Substitutions in a minibinder against a DUF3305 domain-containing protein

Target, a DUF3305 domain-containing protein from Pseudomonadota: MSANFLVLGELAIKVKIGKVMQQSPWQPFRWQVLDMCPAEVPLEQGDEELVQTLKVEVYQDQLQGYFLNLDTEVPYVFFCVRYPEDNKTLRPSVFEATLSYDEAARWMDSNEEVQTLPLPGPVASWLAELVQARYQPEPKQRRRPQSFVKPGERS

Starting binder, 79 residues in three helices: SAFAEAEAKLKEAREAGATKEELYLLKLQLMYHMIQRLEAKYERALDEGDEEGRERYNRLYEAIRENFKALYRKYMNQL

Predicted complex (target, then binder):
Amino acid sequence: MSANFLVLGELAIKVKIGKVMQQSPWQPFRWQVLDMCPAEVPLEQGDEELVQTLKVEVYQDQLQGYFLNLDTEVPYVFFCVRYPEDNKTLRPSVFEATLSYDEAARWMDSNEEVQTLPLPGPVASWLAELVQARYQPEPKQRRRPQSFVKPGERS
Amino acid sequence: SAFAEAEAKLKEAREAGATKEELYLLKLQLMYHMIQRLEAKYERALDEGDEEGRERYNRLYEAIRENFKALYRKYMNQL
């Protein structure tokens, strides 16, 4: 709802949602995000599968969450999945996708359903370029009056 | 590559005063915080008999925990 900080970039993606059978007599299947790709890439839709187009937006106030994600062994995209009337047998939609660990954690705190997929390489590269372009903070250290900085401490 | 560029930016941050250890610790702290949230959510789902929630939080927990373990190994190798 609130006007957030600057949107640094956006990317359109497609996501595929489908049923996965499970060992529960009360709920014999669950809806799962099965695949994703950039919007310009074809994504086949099989029987009972749904393809949805979303925007992934990159916000200035979440840069650390993106940076953390990129530095992990397997970067993830996180999806907020919502069901009509909170009925998990009905077809859901993906409300939002984020590349920030912090945003995913906030969704979990709000009792949202969060699902993940590994982040495709092209999207990871796009995010890395945005973070690099914005990770030139103004000098944050206090002005050092007259002290010496040893050359070896800069490595 | 994107990772090489990210490491160059981390080097620039180190030259501005942040140590590699400080950067790794910050990353580990953020991931550990998420893991604690997932553990609490899993335990609550178990206590309430919420089978779907239990499976959901377990899947997220496993994914994030593997990343944490990999990052922790990198940190220990820097010591």
């Amino acid at each position: 709802m609130s006007a957030n900080f600057l949107v640094l970039g956006e990317l359109a993606i497609k996501v595929k949602i489908g049923k996965v059978m499970q060992q529960s007599p009360w709920q014999p299947f669950r809806w799962q995000v099965l695949d994703m790709c950039p919007a310009e890439v074809p994504l086949e839709q099989g029987d009972e599968e749904l393809v949805q187009t979303l925007k992934v937006e990159v916000y200035q106030d979440q840069l650390q969450g993106y940076f953390l994600n990129l530095d992990t062994e397997v970067p993830y995209v996180f999806f907020c999945v919502r069901y009509p009337e909170d009925n998990k047998t009905l077809r859901p939609s993906v409300f939002e996708a984020t590349l920030s660990y912090d945003e995913a954690a906030r969704w979990m705190d709000s009792n949202e359903e969060v699902q993940t997929l590994p982040l495709p390489g092209p999207v990871a590269s796009w995010l890395a370029e945005l973070v690099q372009a914005r990770y030139q903070p103004e000098p944050k250290q206090r002005r050092r009056p007259q002290s010496f900085v040893k050359p070896g401490e800069r490595s | 590559s994107a990772f090489a560029e990210a490491e160059a930016k981390l080097k620039e941050a180190r030259e501005a005063g942040a140590t590699k250890e400080e950067l790794y610790l910050l990353k580990l702290q953020l991931m550990y915080h998420m893991i604690q949230r997932l553990e609490a959510k899993y335990e609550r789902a178990l206590d309430e008999g919420d089978e779907e929630g239990r499976e959901r939080y377990n899947r997220l927990y496993e994914a994030i925990r593997e990343n944490f373990k990999a990052l922790y190994r990198k940190y220990m190798n820097q010591l």

The starting binder lays its second and third helices across a largely nonpolar patch of the target, formed by helical Leu68, Tyr101, Ala105 and Met108 and strand residues Tyr76, Phe78, Val114 and Thr116. Around it lie the target's charged Arg30, Asp71, Lys88, Asp109 and Glu113. All structures here are computed, and every effect on binding is a prediction drawn from them, not a measurement. Substitutions are always in the binder, and the contact partners named are always the target's.

1. The first mutant combines Arg56 to Lys and Leu71 to Tyr, both in helix 3. Arg56 forms a salt bridge with Glu113 near the like-charged Lys88, while Leu71 only grazes Asp71. The mutant is thought to leave this binder less able to bind the target. It has no reliable modeled placement, so its contacts are unknown and neither substitution can be singled out.

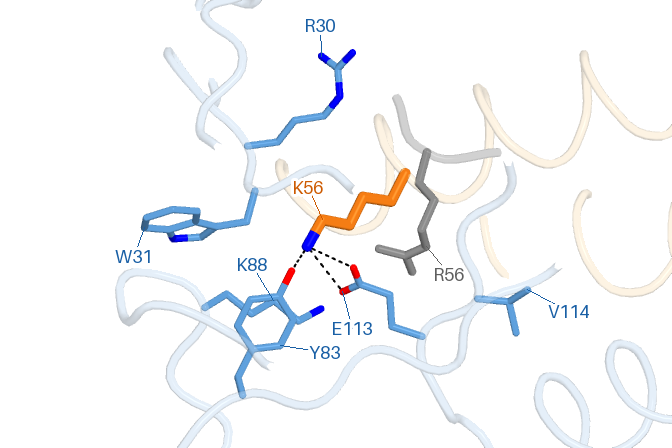
Arg56 to Lys near the target's Arg30, Lys88 and Glu113, with the old side chain gray, the new one orange and target residues blue. Here and below, any dashes link polar atoms that lie close in one sampled model; a bond that most other predictions lack is treated as absent in the text.

2. Leu26 to Val and Leu38 to His both fall in helix 2. Leu26 has no lasting contact with the target, and Leu38 rests against Met108. The pair likely disfavors complex formation, and the binding mode becomes uncertain. A polar imidazole may suit the methionine poorly, or the β-branched valine may weaken the helix.

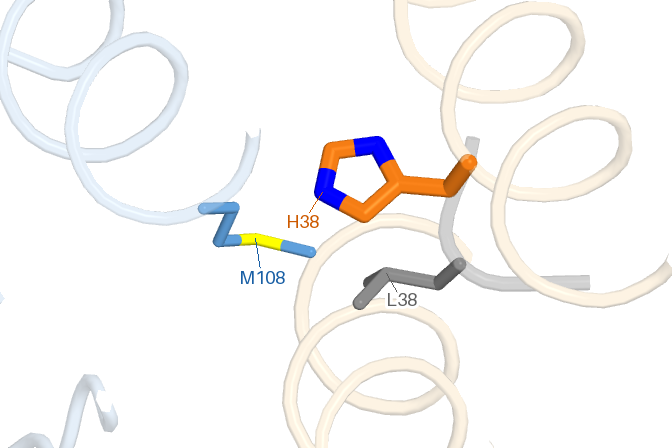
Leu38 to His beside the target's Met108.

3. Glu7 to Met alters a helix 1 residue that makes no consistent contact with the target. Predicted binding comes out far stronger than for the running best, and Met7 is carried forward. The binder shifts position, and Met7 lies against Gln64 and Asp102. Binder Met31 also reaches Tyr101, while binder Arg37 trades close packing with Asp109 for Met108. A neutral, flexible chain probably lets helix 1 approach Asp102, which would repel a glutamate.

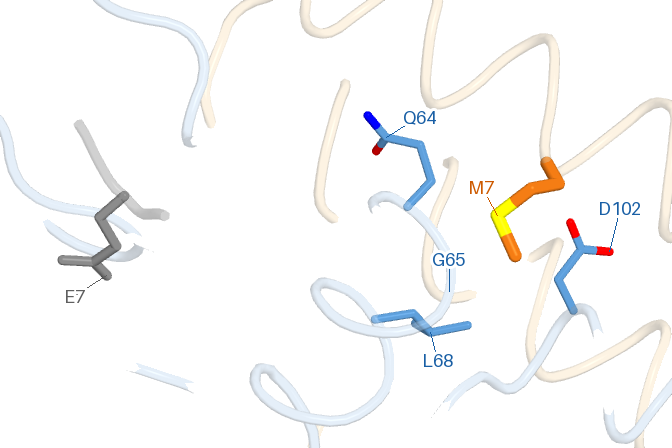
Glu7 to Met near the target's Gln64, Leu68 and Asp102, with the old binder laid onto the new pose.

4. This mutant pairs Met31 to Glu with Glu55 to Trp. Met31, in helix 2, sits against Leu68 and Tyr101, and Glu55, in helix 3, forms a salt bridge with Arg30. The predicted affinity moves sharply downward, with no dependable placement on the target. Either substitution could be responsible, since one puts a charge on a nonpolar surface and the other removes an ion pair.

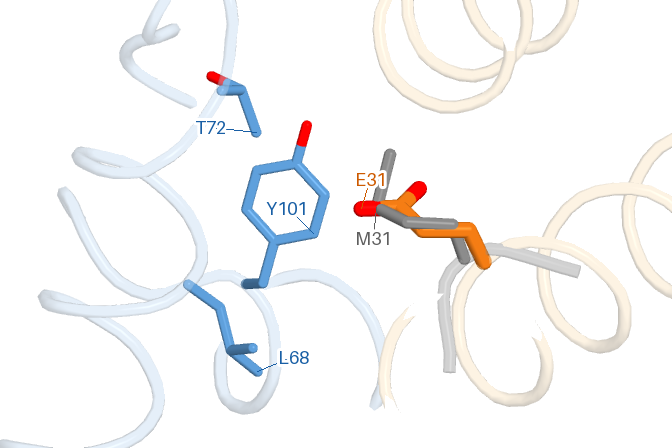
Met31 to Glu among the target's Leu68, Thr72 and Tyr101.

5. Ala63 to Asp replaces a helix 3 methyl group that meets Tyr76. It seems to diminish predicted affinity greatly. Asp63 still touches Tyr76, and binder Arg56 moves from Lys88 toward Arg30, gaining a hydrogen bond to the Trp31 backbone. The likely cost is stripping water from a carboxylate that has no positive partner against the ring.

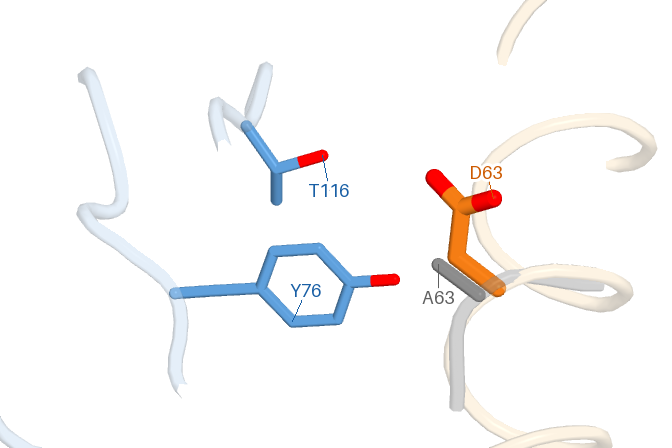
Ala63 to Asp beside the target's Tyr76 and Thr116.

6. Arg37 to Met comes with Leu60 to Phe. Arg37, in helix 2, touches Met108 and pairs with Asp109, while Leu60, in helix 3, touches Thr116. The mutant is thought to be better able to bind the target, and both substitutions are kept. Met37 covers Ala105, Met108 and Asp109, Phe60 reaches Phe78, Met108, Val114 and Thr116, and binder Ser1 gains a hydrogen bond to Asp109. Fuller nonpolar packing seems to outweigh the lost salt bridge, though the credit cannot be divided.

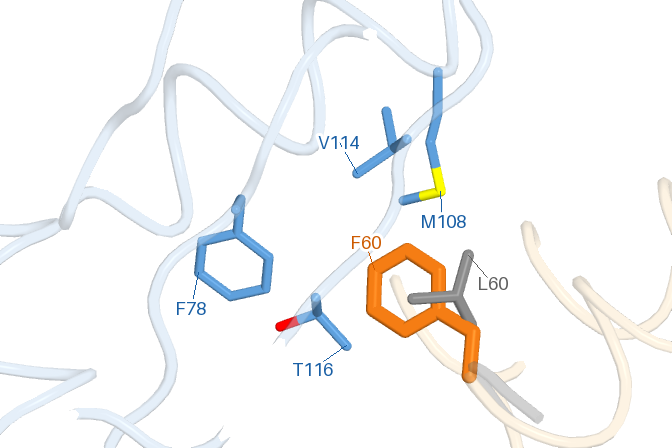
Leu60 to Phe among the target's Phe78, Met108, Val114 and Thr116.

7. Asn67 to His changes a helix 3 residue that fits against Thr72 and Val74 and hydrogen-bonds to the Val74 backbone. It likely disfavors complex formation strongly, and the model no longer settles on a binding mode. The larger ring probably cannot reproduce the amide's hydrogen bond in the space available.

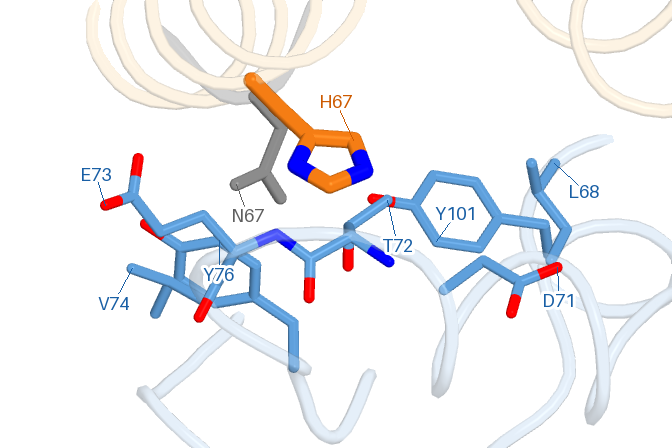
Asn67 to His near the target's Thr72, Val74 and Tyr101, with the mutant laid onto the earlier design's pose.

8. Lys20 to Arg is paired with Glu55 to Arg. Lys20, in helix 2, brushes Glu138, and Glu55 has no persistent partner in the current running best. Predicted binding comes out much weaker. Arg20 lies against Glu138, and binder Asp50 and Asn67 gain hydrogen bonds to Gln27 and Thr72, but Arg55 sits close to Arg30. Repulsion between these arginines is a plausible cause, though it is not tested alone.

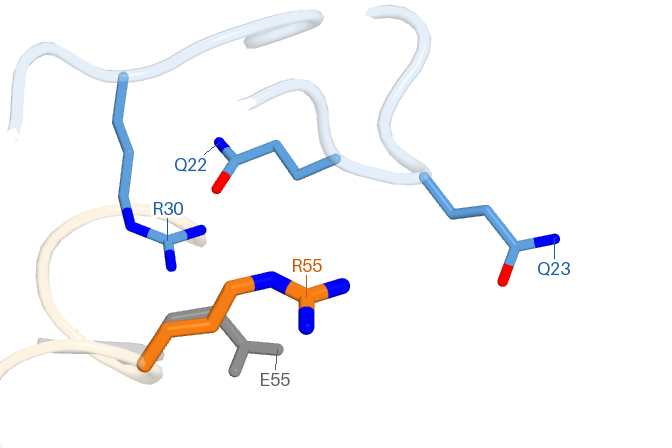
Glu55 to Arg near the target's Gln22, Gln23 and Arg30.

9. Met7 to Asp and Ala63 to Phe alter the contacts with Gln64 and Asp102 on helix 1 and with Tyr76 on helix 3. The computed affinity drops steeply, and the binder cannot be placed with confidence. Asp7 would restore a negative charge near Asp102, and Phe63 may be too large for a spot that a methyl group fills. Either could account for the loss.

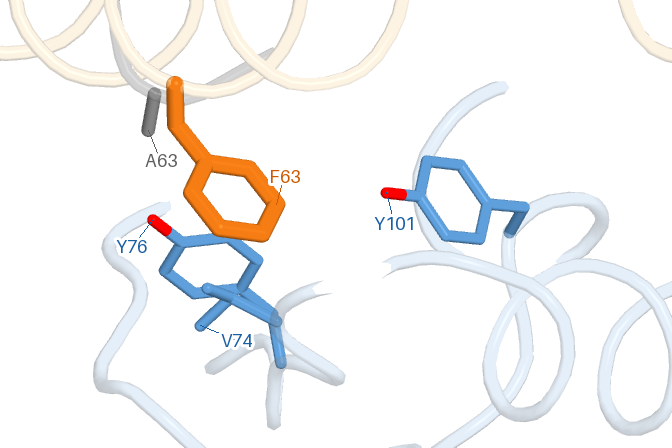
Ala63 to Phe near the target's Val74, Tyr76 and Tyr101, with the mutant laid onto the earlier design's pose.

10. This mutant carries Gly17 to Ala and Lys41 to Arg. Gly17, in a loop, skims Pro139. Lys41, in helix 2, lies along Met108 and hydrogen-bonds to its backbone and to Asn111. The pair seems to diminish predicted affinity severely, leaving the placement unresolved. The broad guanidinium may not fit where the lysine tip does, or the loop may need glycine's flexibility.

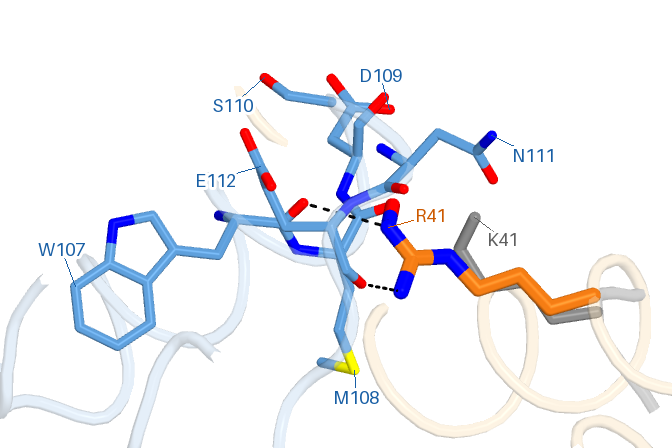
Lys41 to Arg beside the target's Met108, Ser110, Asn111 and Glu112.

11. Leu71 to Tyr is now made alone, where the leucine makes only glancing contact with Asp71. The mutant is thought to be much less able to bind the target. Tyr71 hydrogen-bonds to Asp71 and leans on Asp71 and Thr72, so the contacts do not explain the loss. The result does suggest that this substitution contributed in mutant 1.

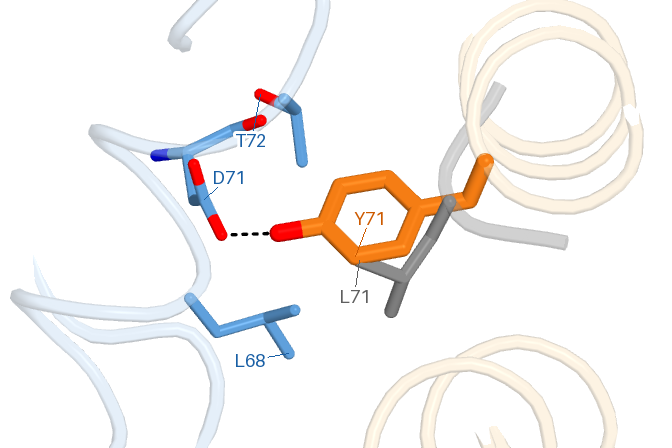
Leu71 to Tyr near the target's Leu68, Asp71 and Thr72.

12. Arg14 to Ile comes with Phe60 to Tyr. Arg14, in helix 1, hydrogen-bonds to Gln64 and touches Phe67, while Phe60 sits among Phe78, Met108, Val114 and Thr116. Together they likely disfavor complex formation heavily, and no trustworthy arrangement emerges. Isoleucine cannot make the arginine's hydrogen bond, and tyrosine may bury an unpaired hydroxyl. Their effects cannot be separated.

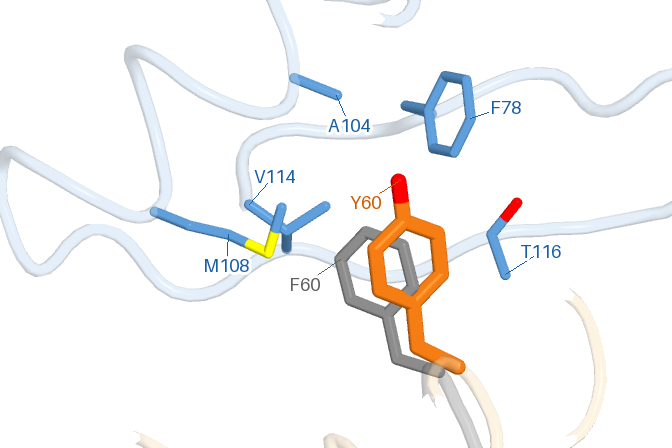
Phe60 to Tyr among the target's Phe78, Ala104, Met108, Val114 and Thr116.

13. Leu38 to Ala shortens a helix 2 side chain that rests on Met108. Predicted binding comes out far stronger than for the running best, and Ala38 is carried forward. It scarcely reaches Met108, and binder Met34 loses that contact, while binder Ser1 loses its bond to Asp109. However, binder Lys41 exchanges its hydrogen bond to the Met108 backbone for bonds to the backbone of Ser110 and Glu112, and binder Glu55 pairs with Arg30. Less bulk probably lets the helices seat better around Met108, which would also fit the result with histidine in mutant 2.

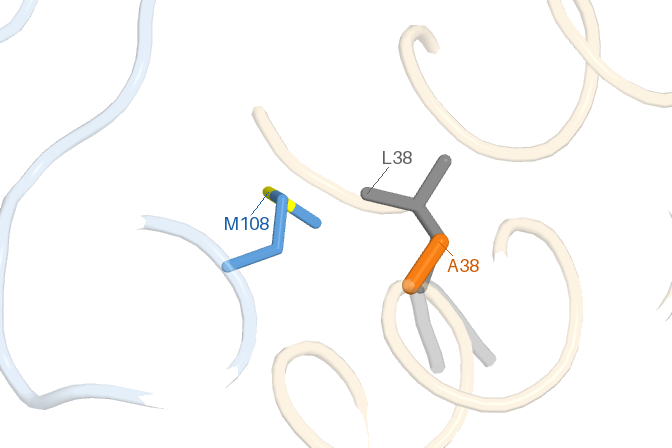
Leu38 to Ala beside the target's Met108.

14. Leu71 to Tyr is made in the Ala38 background, where the leucine again just grazes Asp71. The predicted affinity moves far downward. Tyr71 hydrogen-bonds to Asp71, but binder Met31 loses Leu68, binder Met37 loses Asp109 and binder Arg73 loses its salt bridge with Glu73. The ring may nudge the binder out of its seat, although mutant 11 fares poorly without these losses.

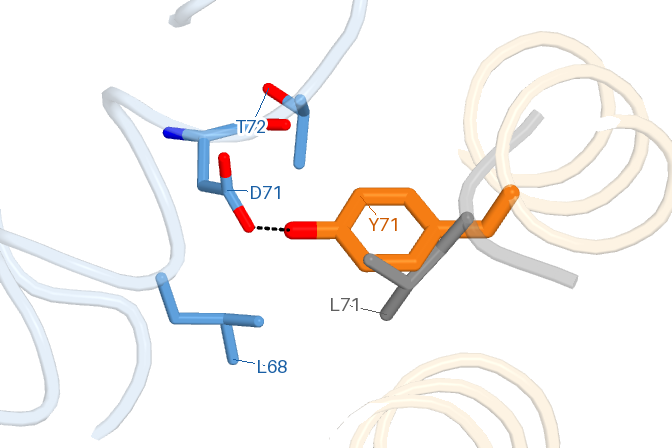
Leu71 to Tyr beside the target's Leu68, Asp71 and Thr72.

15. Leu23 to Tyr changes a helix 2 residue in light contact with Glu138. It seems to leave predicted affinity essentially intact and is not kept. Tyr23 hydrogen-bonds to Tyr135 and the Pro137 backbone and lies against Pro137 and Pro139, while helix 1 gains backbone hydrogen bonds to Gln64 and Lys140. These gains may be offset as binder Met7, Lys27 and Arg73 lose contact with Asp102, Leu68 and Glu73, respectively.

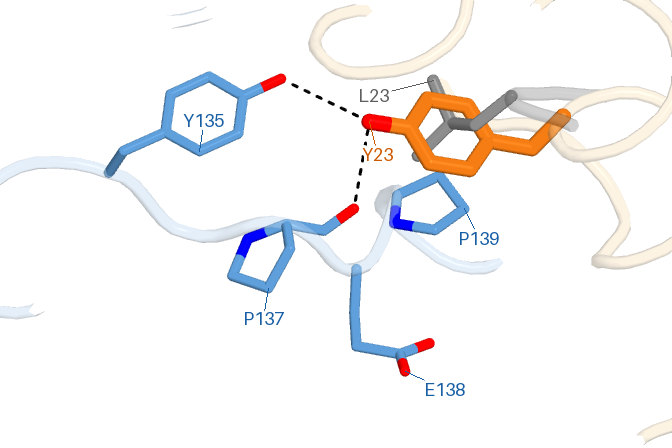
Leu23 to Tyr near the target's Tyr135, Pro137, Glu138 and Pro139.

16. Glu51 to Gln removes a charge from a helix 3 residue that skims Ser24. The mutant is thought to be about as able to bind the target as the running best, which stays in place. Gln51 only brushes Gln23, Ser24 and Gln27, so charge probably matters little at this edge.

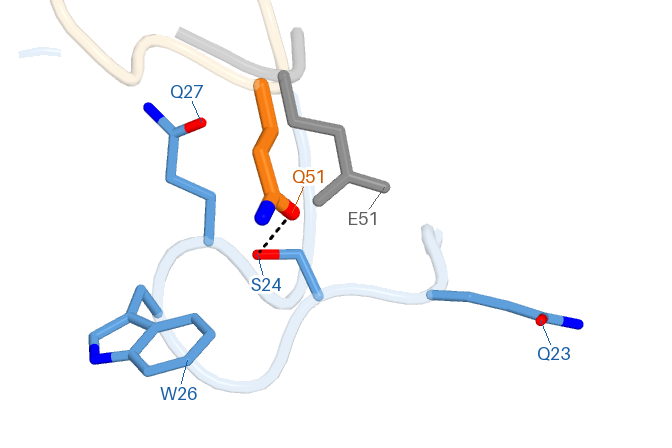
Glu51 to Gln near the target's Gln23, Ser24 and Gln27.

17. Glu52 to Arg is combined with Leu79 to Lys. Glu52, in helix 3, touches Arg30 and pairs with Lys88 near the like-charged Glu113, while the terminal Leu79 grazes Arg144. The pair likely leaves complex formation about unaffected and is not adopted. Arg52 lies against Gln27, Arg30 and Lys88 and hydrogen-bonds to the Phe29 backbone and, through its own backbone, to Gln27. Lys79 finds no partner. The new contacts may compensate for the salt bridges lost at binder positions 52 and 55.

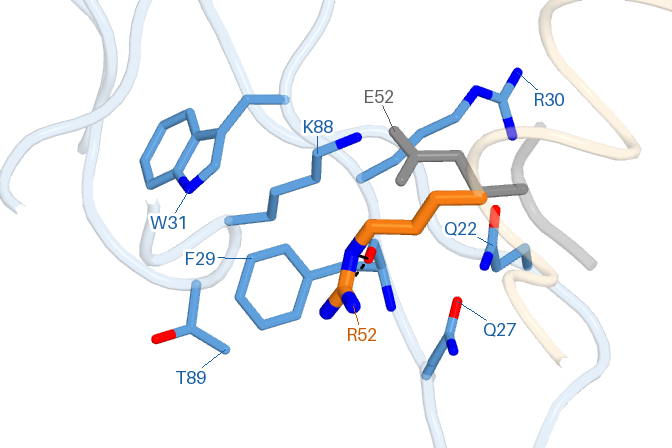
Glu52 to Arg near the target's Gln27, Phe29, Arg30 and Lys88.

18. Glu39 to Met, in helix 2, comes with Leu79 to Trp. The old residues make only slight contact with Arg154 and Arg144, respectively. Predicted binding comes out much weaker than for the running best. Neither new side chain holds a contact, binder Glu55 loses its salt bridge with Arg30, and the backbone of binder Lys11 gains a hydrogen bond to Gln64. Mutant 17 tolerates losing the same bridge, so the contacts leave this drop largely unexplained.

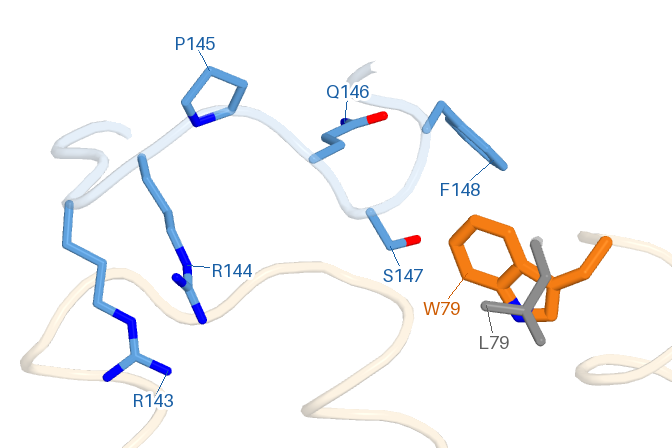
Leu79 to Trp near the target's Arg143, Arg144, Pro145 and Phe148.

19. Leu79 to Met alone changes the terminal residue that brushes Arg144. The computed affinity hardly moves, and the running best is retained. Met79 stays clear of the target, consistent with this position contributing little to the interface.

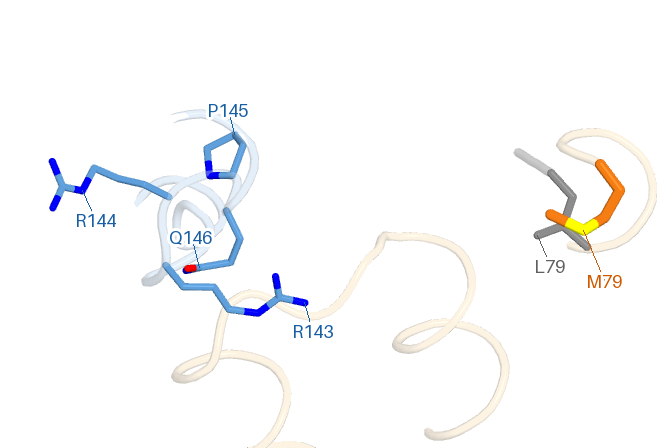
Leu79 to Met near the target's Arg143, Arg144 and Pro145.

The best design overall is mutant 13, which carries Glu7 to Met, Arg37 to Met, Leu38 to Ala and Leu60 to Phe. It is predicted to bind far better than the starting binder, with a confidently modeled interface.

Final binder: SAFAEAMAKLKEAREAGATKEELYLLKLQLMYHMIQMAEAKYERALDEGDEEGRERYNRFYEAIRENFKALYRKYMNQL

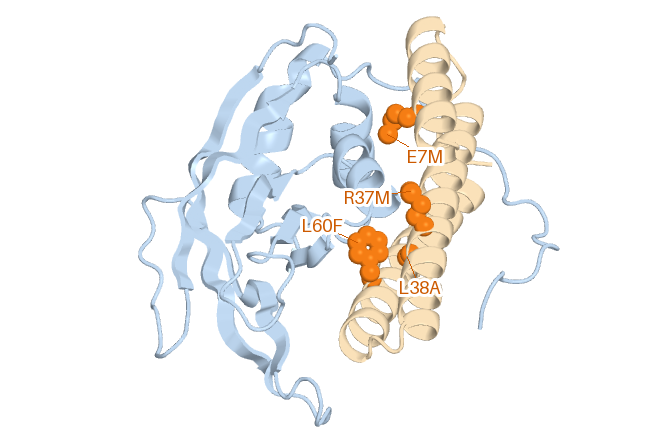
The final complex, with the target pale blue, the binder pale orange and the side chains that differ from the start as orange spheres.

The predictions favor a binder that covers the target's nonpolar patch without crowding it. Binder Met31 and Met34 meet Tyr101, and the Met37 and Phe60 pair spans Ala105, Met108, Phe78 and Thr116. Position 7 favors a neutral, flexible chain by Gln64 and Asp102. Small side chains suit position 38 beside Met108 and, apparently, position 63 against Tyr76. Among the polar anchors, the models support keeping binder Asn67 on the Val74 backbone and, less certainly, Lys41 on the Ser110 and Glu112 backbone and Arg14 on Gln64.

The clearest things to avoid are Asp63, His67 and Tyr71, each costly alone in the models. Paired substitutions also caution against an acid at binder position 7 or 31, a hydroxyl on the ring at 60 and a positive charge at 55, facing the target's Arg30. Binder positions 23, 51, 52 and 79 accept some changes, but extra contacts at the rim bring no predicted gain.